# A Hydrophobic Groove with Charged Edges: Substitutions on a Minibinder

The target is a bacterial YkgJ family cysteine cluster protein. Its binding site poses a mixed problem. Leucines and isoleucines want nonpolar cover, two strands (around Gln114 to Cys118 and Gly131 to Ile135) offer backbone for pairing, and Arg14, Arg115, Arg139, Asp117 and Asp136 add charge. A 65-residue minibinder must satisfy all three at once. Every structure and every verdict on binding here is calculated; none has been measured.

Target sequence: MENVLDNYRQLLARVDGLCAGIQDALAEQITCSEGCSDCCTSITVFPVEAAALKQALADQTEEQQTAIRDHVTEHAGGERCPLLRDRRCLLYRARPIICRTHGLPILFTEGDAQRLDCCPLNLASRESLSGSSIIDLDRLNSVLVAVNSLYLRQIEAPPDFPQRLTIAQALLSGT

Starting binder, the first baseline: DPLLVKHLKAYENGKNRFLLLEFDDGTFVVAIAPASQKGPRISYDATTFDTKKQALARIKREMAQ

Co-folded model of the target and the binder:
């Protein structure tokens, strides 16, 4: 089980390193932390991300596992992430990729349109800003797709295995 | 790092802010937002171009407005 997540964990470590480097370069204007929940919407995740969340849940005490499952069951299907409680993520250390890059300068595709989102203080005051402070989220997602494909092969997933799961599906499967 | 933009240059006029982004594969992105846009984050409309010449032409056209 642990070996099937190795590629994903390596990707997470790389993403965390990139994000830490950007945060150091832009430090005072990036405030996304565990207590910030503005980005905590209802998302879907790749199977490999779901597996990492389920493992993180299994690493909790039985009391905590029950509390988290009950909270997720109660809040499934809403507009906010069912892992959000009291402005905190109940499985913060196992956050999916999209949750780790939020608040940083990102380039991404939304529907047919390409977008760049950034804090105005990070760019407006830095006419010679290095491009190393902007994450290409489309390229990151392509890497994640490849990592997920390797995961699915390693677990010998059937052809009809879901392509994406909700947080509730990830954590409450095997009811 | 291939996940990061290689080079960035900013331009502006009284109407818009512009960013020219360069990637390692030789493509370019022009990002445009109203100079009047406020808030904790600015959302730019972005367009990818195959060459620097095309990207600069877009910026020059929009700045001439």

## 1. L4W, V5L and Y44N

How is predicted binding affected by L4W, V5L and Y44N together? Negatively, and by a wide margin, so the baseline stays. In the baseline, Leu4 lies against the target's Leu18, Ser132 and Ile135, Val5 pairs through its backbone with the strand at Gly131 to Ile134, and Tyr44 covers Leu116 and Cys118. The candidate's modelled placement is too uncertain to read new contacts. Polar Asn probably covers Leu116 less well than Tyr, but the three substitutions cannot be separated.

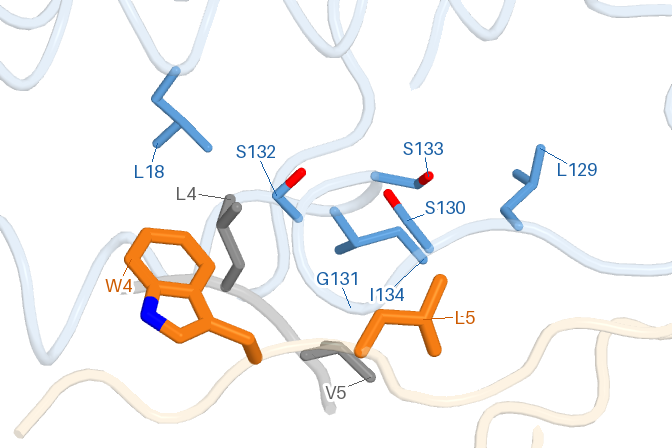
Close-up of L4W and V5L, with old side chains gray, new ones orange, and the target's Leu18, Leu129, Ser130, Gly131, Ser132, Ser133 and Ile134 blue. Only one of the repeated predictions is pictured each time, with dashes for its possible hydrogen bonds; a bond that most other predictions lack is treated as absent in the text.

## 2. L3V and A31M

Would the candidate with L3V and A31M be expected to bind better or worse than the baseline? Worse, so it is set aside. Leu3 touches the target's Arg14, Leu18, Arg139 and Leu140, and its backbone bonds to Asp136; Ala31 sits against Leu116. No reliable docked arrangement emerges for the pair. Val is shorter than Leu and may fill the Leu18 and Leu140 pocket less fully, though A31M could share the blame.

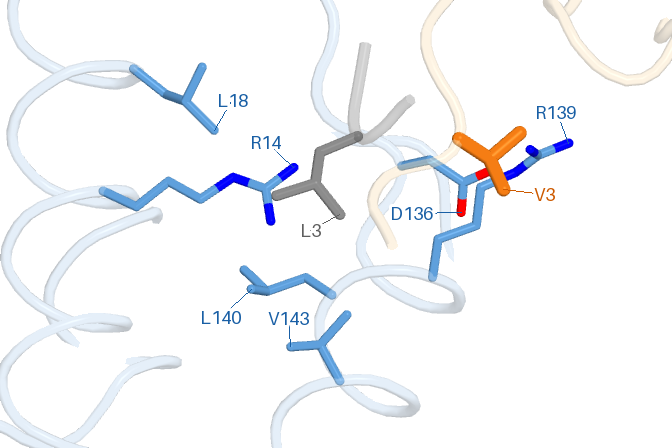
Close-up of L3V, laid onto the earlier design's pose, with the target's Arg14, Leu18, Asp136, Arg139, Leu140 and Val143.

## 3. L19M and R41L

Would you expect L19M and R41L to loosen this binder's hold on the target? No, the predicted hold is about unchanged, and the baseline is kept. Arg41's side chain hydrogen-bonds to the target's backbone at Gly103, Leu104 and Asp117; Leu41 gives that up and rests on Cys118 and Cys119. Leu19 only grazes Leu116 and Leu123, whereas Met19 settles on Cys118 and Leu121. Tyr44 loses Cys118. The new nonpolar contacts may offset the lost hydrogen bonds.

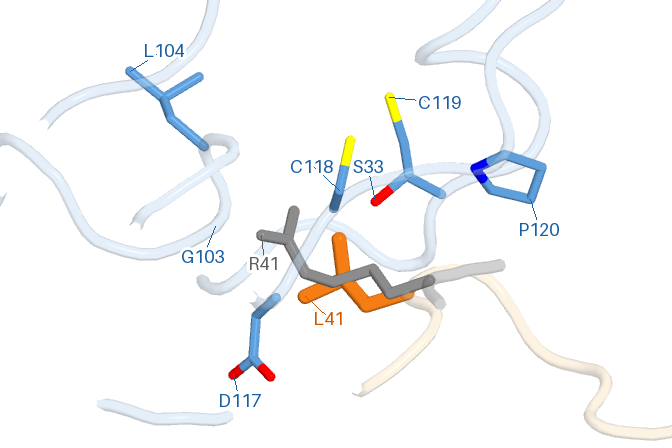
Close-up of R41L with the target's Ser33, Gly103, Leu104, Asp117, Cys118, Cys119 and Pro120.

## 4. L3F and A46W

In terms of predicted binding, is the candidate with L3F and A46W an improvement or a regression? A regression, and it is not carried forward. Leu3 has the contacts described above, while Ala46 pairs by backbone with the target's Gln114 and touches Arg115. The model does not settle on a trustworthy position for either new residue. Both are much bulkier than what they replace, so crowding is a plausible cause.

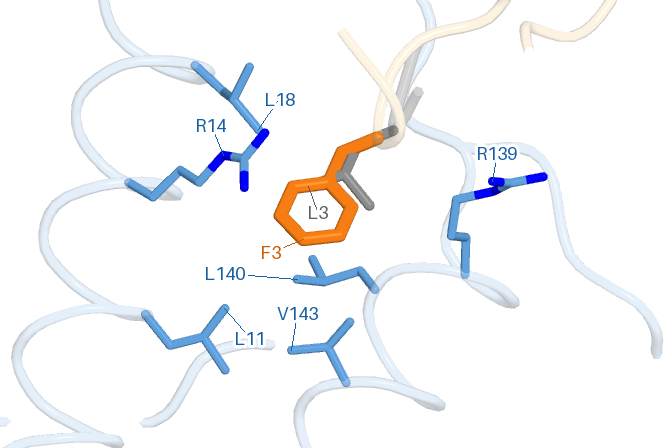
Close-up of L3F with the target's Leu11, Arg14, Leu18, Arg139, Leu140 and Val143.

## 5. V5Y, P40E and A46L

How do V5Y, P40E and A46L affect predicted binding? Negatively, and strongly; the baseline stands. Val5 lies along the target's Gly131 and Ile134, Pro40 makes only slight contact with Cys118, Cys119 and Pro120, and Ala46 sits by Gln114 and Arg115. The new contacts cannot be read with confidence. Tyr5 and Leu46 are both larger than the originals and may not fit, but the share of each substitution is unknown.

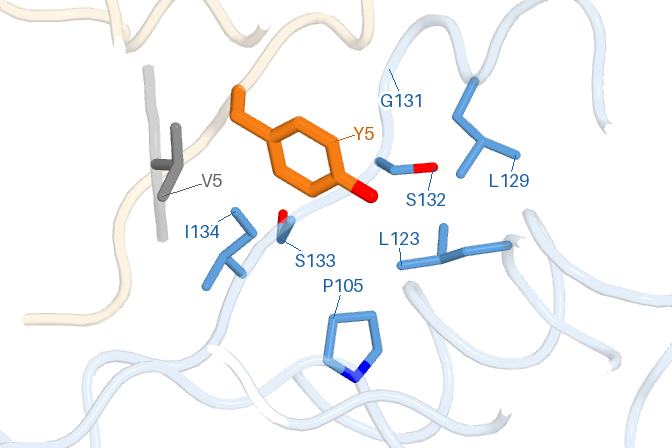
Close-up of V5Y with the target's Pro105, Leu123, Leu129, Gly131, Ser132, Ser133 and Ile134.

## 6. V29A and A46K

Would V29A with A46K be predicted to bind better or worse than the baseline? Far worse, so neither is kept. Val29 covers the target's Leu107, and Ala46 again lies beside Gln114 and Arg115. The modelled interface is too unsure to show what replaces these contacts. Ala offers Leu107 less nonpolar surface than Val, which may matter, but A46K is not ruled out.

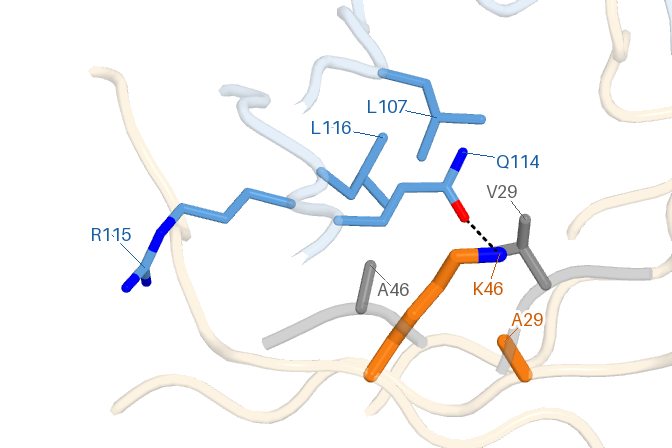
Close-up of V29A and A46K with the target's Leu107, Gln114, Arg115 and Leu116.

## 7. R41K and Y44K

Should R41K and Y44K be expected to loosen the binder's hold? Yes, considerably, and the baseline remains. Arg41 bonds to the target's backbone at Gly103, Leu104 and Asp117, while Tyr44 covers Leu116 and Cys118 and pairs by backbone with Leu116. The candidate yields no dependable interface. Lys44 puts a charge where an aromatic ring met nonpolar Leu116, a likely penalty, though R41K changes at the same time.

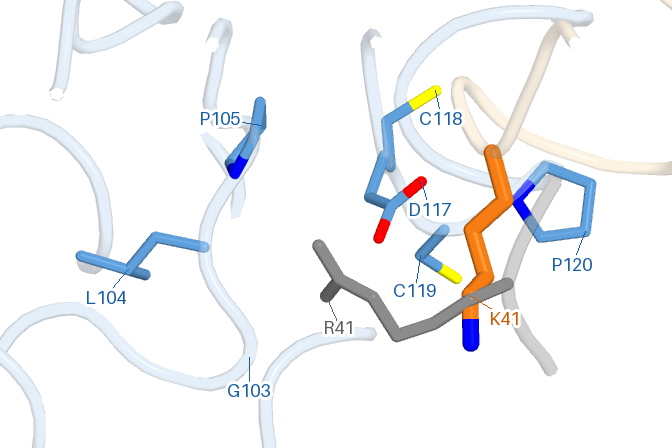
Close-up of R41K, laid onto the earlier design's pose, with the target's Gly103, Leu104, Pro105, Asp117, Cys118, Cys119 and Pro120.

## 8. I42V and Y44N

Is the candidate with I42V and Y44N a predicted improvement or a regression? A regression, and a large one; the baseline is retained. Ile42 pairs by backbone with the target's Cys118 and rests on Pro120, next to Tyr44's contacts with Leu116 and Cys118. Once more the modelled pose is too doubtful to interpret. Ile to Val is a small nonpolar change, so losing the aromatic Tyr44 is the likelier cause, but not a proven one.

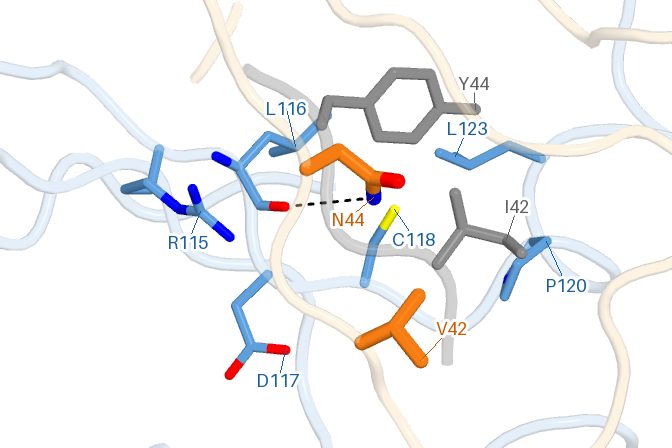
Close-up of I42V and Y44N with the target's Arg115, Leu116, Asp117, Cys118, Pro120 and Leu123.

## 9. L4F and I42V

How is predicted binding affected by L4F and I42V? Positively, and the candidate becomes the new baseline. Phe4 now meets the target's Gly131 instead of Leu18, Ser132 and Ile135. Val42 keeps both the backbone pairing with Cys118 and the contact with Pro120. Nearby, Pro2 takes up Leu18, while Leu3 leaves Arg14 and Leu18, touches Asp136, and moves its backbone bond from Asp136 to Ile134. These contacts do not explain the gain.

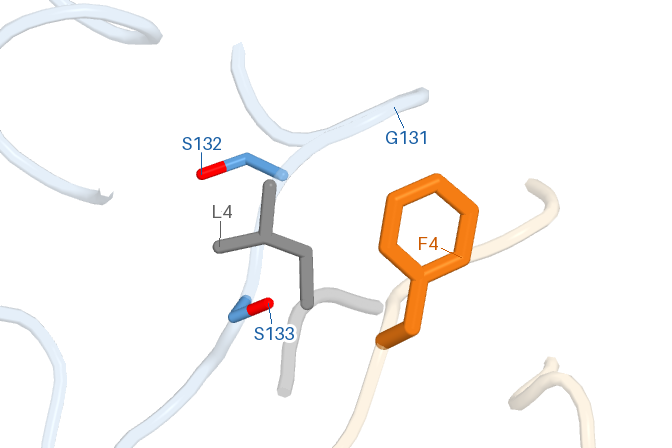
Close-up of L4F, the old binder laid onto the new pose, with the target's Gly131, Ser132 and Ser133.

## 10. E12R and F23R

Would E12R with F23R be predicted to bind better or worse than this new baseline? Better, so both are carried forward. Residue 12 has no lasting target contact before or after. Phe23 rests on the target's Ile134; Arg23 lies only loosely near Leu107, Gln114 and Asp136. The pose shifts, returning Leu3 to Arg14 and Arg139 and its backbone bond to Asp136, while Pro2 leaves Leu18. Arg23's positive charge near negative Asp136 may help, but E12R is not excluded.

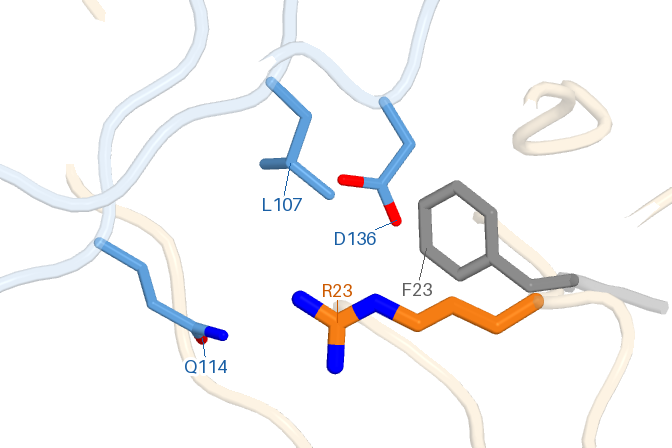
Close-up of F23R, the old binder laid onto the new pose, with the target's Leu107, Gln114 and Asp136.

## 11. F4V and L21F

Would F4V and L21F loosen the predicted hold? No, it stays about the same, and the baseline is unchanged. Phe4 touches the target's Leu18; Val4 touches Leu18, Ser133, Ile134 and Ile135. Phe21 adds Leu116 to Leu21's contact with Ile134. Asp1 gains Leu18 and His7 gains a backbone bond to Ser132, but Val5 loses Asp136 and Arg23 comes close to like-charged Arg139. That repulsion may cancel some of the gains.

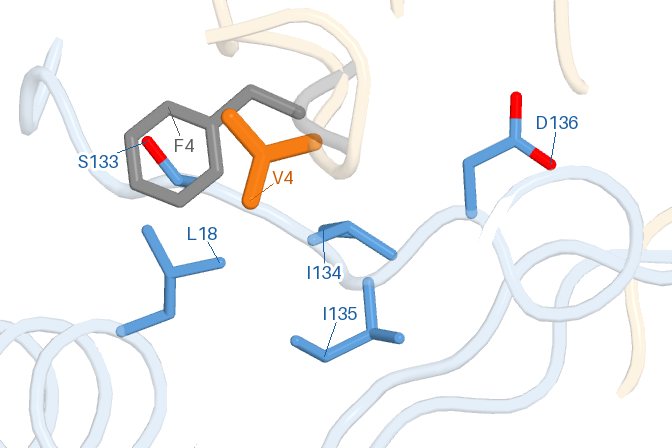
Close-up of F4V with the target's Leu18, Ser133, Ile134, Ile135 and Asp136.

## 12. R41I, V42W and A46Q

Are R41I, V42W and A46Q together a predicted improvement or a regression? A regression, by a wide margin, and all three are dropped. Arg41 sits against the target's Asp117, Val42 pairs with Cys118 and touches Pro120, and Ala46 pairs with Gln114. The candidate's placement cannot be trusted in detail. Trp is far larger than Val and may not fit beside Pro120, though the other two substitutions may also contribute.

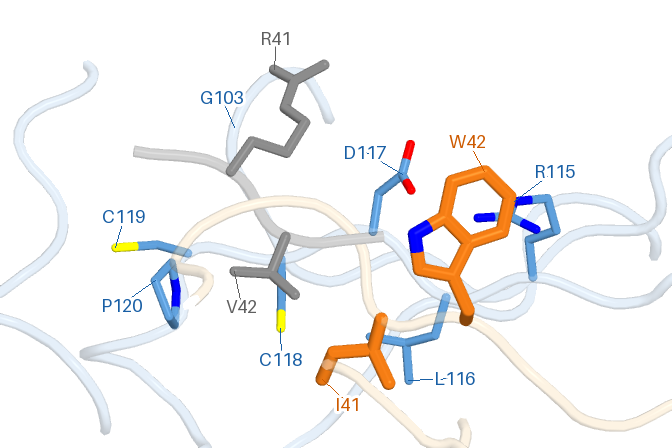
Close-up of R41I and V42W, laid onto the earlier design's pose, with the target's Gly103, Arg115, Leu116, Asp117, Cys118, Cys119 and Pro120.

## 13. F4L and R23F

How do F4L and R23F affect predicted binding? Negatively, and severely, so the baseline holds. Leu4 keeps Phe4's contact with the target's Leu18, and Phe23 gains a firm contact with Leu107. Yet Leu3 loses Arg14, and Val5 loses Leu107 and Asp136. Removing Arg23's positive charge from the neighborhood of Asp136 is a plausible cost, although F4L is changed too.

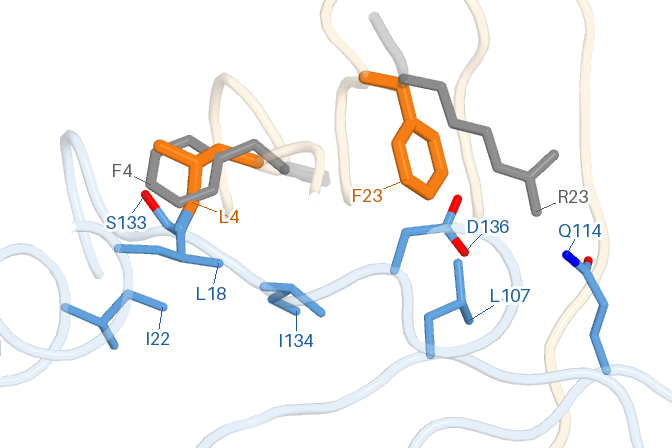
Close-up of F4L and R23F with the target's Leu18, Ile22, Leu107, Gln114, Ser133, Ile134 and Asp136.

## 14. F4L, H7L and V42I

Would F4L, H7L and V42I be predicted to bind better or worse than the baseline? Better, and the candidate becomes the baseline. Leu4 keeps the target's Leu18 and adds Ser133 and Ile135. His7 has only glancing contacts; Leu7 sits firmly on Leu129 and Ser132 and pairs by backbone with Ser132. Ile42 keeps Val42's contacts with Cys118 and Pro120. Nonpolar Leu7 probably suits Leu129 better than His, but the gain belongs to the set.

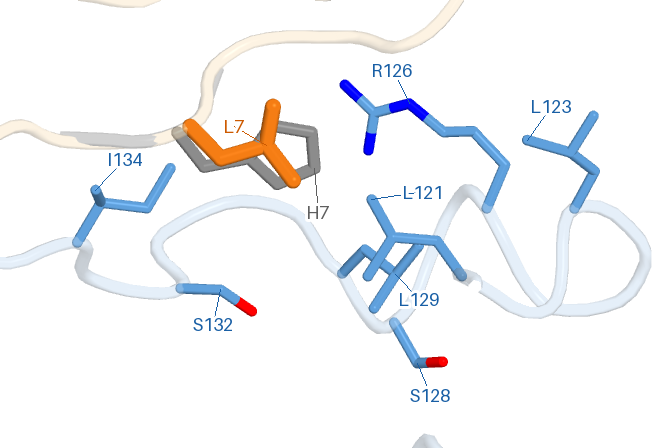
Close-up of H7L with the target's Leu121, Leu123, Arg126, Ser128, Leu129, Ser132 and Ile134.

## 15. D1Y and L8E

Would you expect D1Y and L8E to loosen the hold? Yes, the prediction is weaker binding, and the baseline stays. Asp1 forms a salt bridge with the target's Arg14 and touches Leu18; Tyr1 rests on Arg14 and Val143 instead. Residue 8 has no steady contact either way. Neutral Tyr cannot replace the salt bridge, a likely part of the loss.

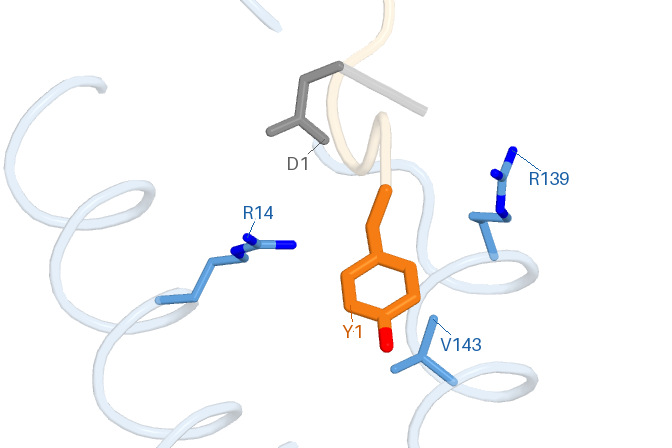
Close-up of D1Y, the old binder laid onto the new pose, with the target's Arg14, Arg139 and Val143.

## 16. D1E, L3D and R12V

Is the candidate with D1E, L3D and R12V a predicted improvement or a regression? A regression, so the baseline is kept. Glu1 still touches the target's Leu18 but loses the salt bridge with Arg14. Asp3 gains one there and keeps Leu18, Leu140 and the backbone bond to Asp136, but loses Arg139. Arg12's faint contact with Leu123 disappears. A charged Asp is probably poorer cover for Leu18 and Leu140 than Leu, though the effects are not separated.

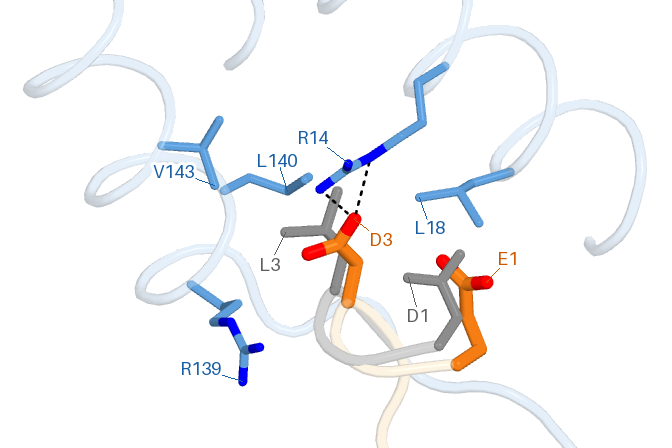
Close-up of D1E and L3D with the target's Arg14, Leu18, Arg139, Leu140 and Val143.

## The overall best

The best design is the baseline set by F4L, H7L and V42I. It differs from the start by H7L, E12R and F23R, since positions 4 and 42 have returned to Leu and Ile. It is predicted to bind far better than the start.

Final binder: DPLLVKLLKAYRNGKNRFLLLERDDGTFVVAIAPASQKGPRISYDATTFDTKKQALARIKREMAQ

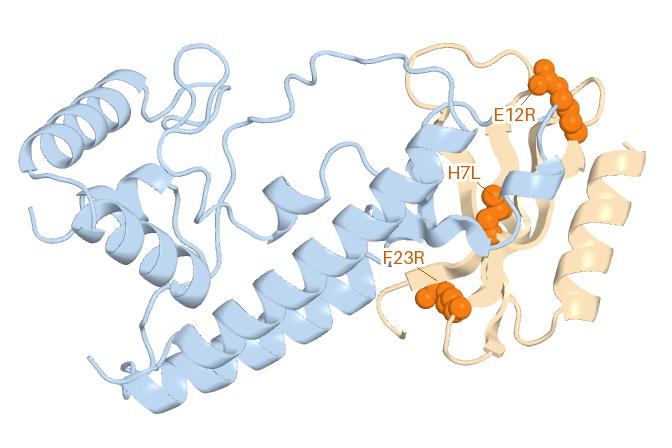
The whole final complex, target pale blue and binder pale orange, with side chains that differ from the start as orange spheres.

## What this target wants from a binder

The predictions favor nonpolar side chains of the right size along the first strand. Leu3 serves the target's Leu18 and Leu140; Val, Phe and Asp there all appear in weaker candidates. Leu7 suits Leu129, and Val5 is best left alone, as both larger replacements coincide with large losses. Position 4 is more forgiving: Leu and Phe both occur in improved designs, and Val in one that holds level.

At the edges, charge should match charge. Asp1 pairs with Arg14, and neither Tyr nor Glu keeps that bridge. Arg23 forms a modelled salt bridge with Asp136 in the final design, despite nearby Arg139.

On the strand facing Gln114 to Cys118, the predictions favor keeping aromatic Tyr44 over Leu116 and small Ala46 beside Gln114. Polar or charged residues at 44, and anything larger at 46, appear only in losing sets. Position 42 accepts Ile or Val, while Trp is a risk. Arg41 bonds to the target's backbone but may not be essential, since Leu holds level alongside L19M. Most of these substitutions were tried in company, so each lesson is a lean, not a rule.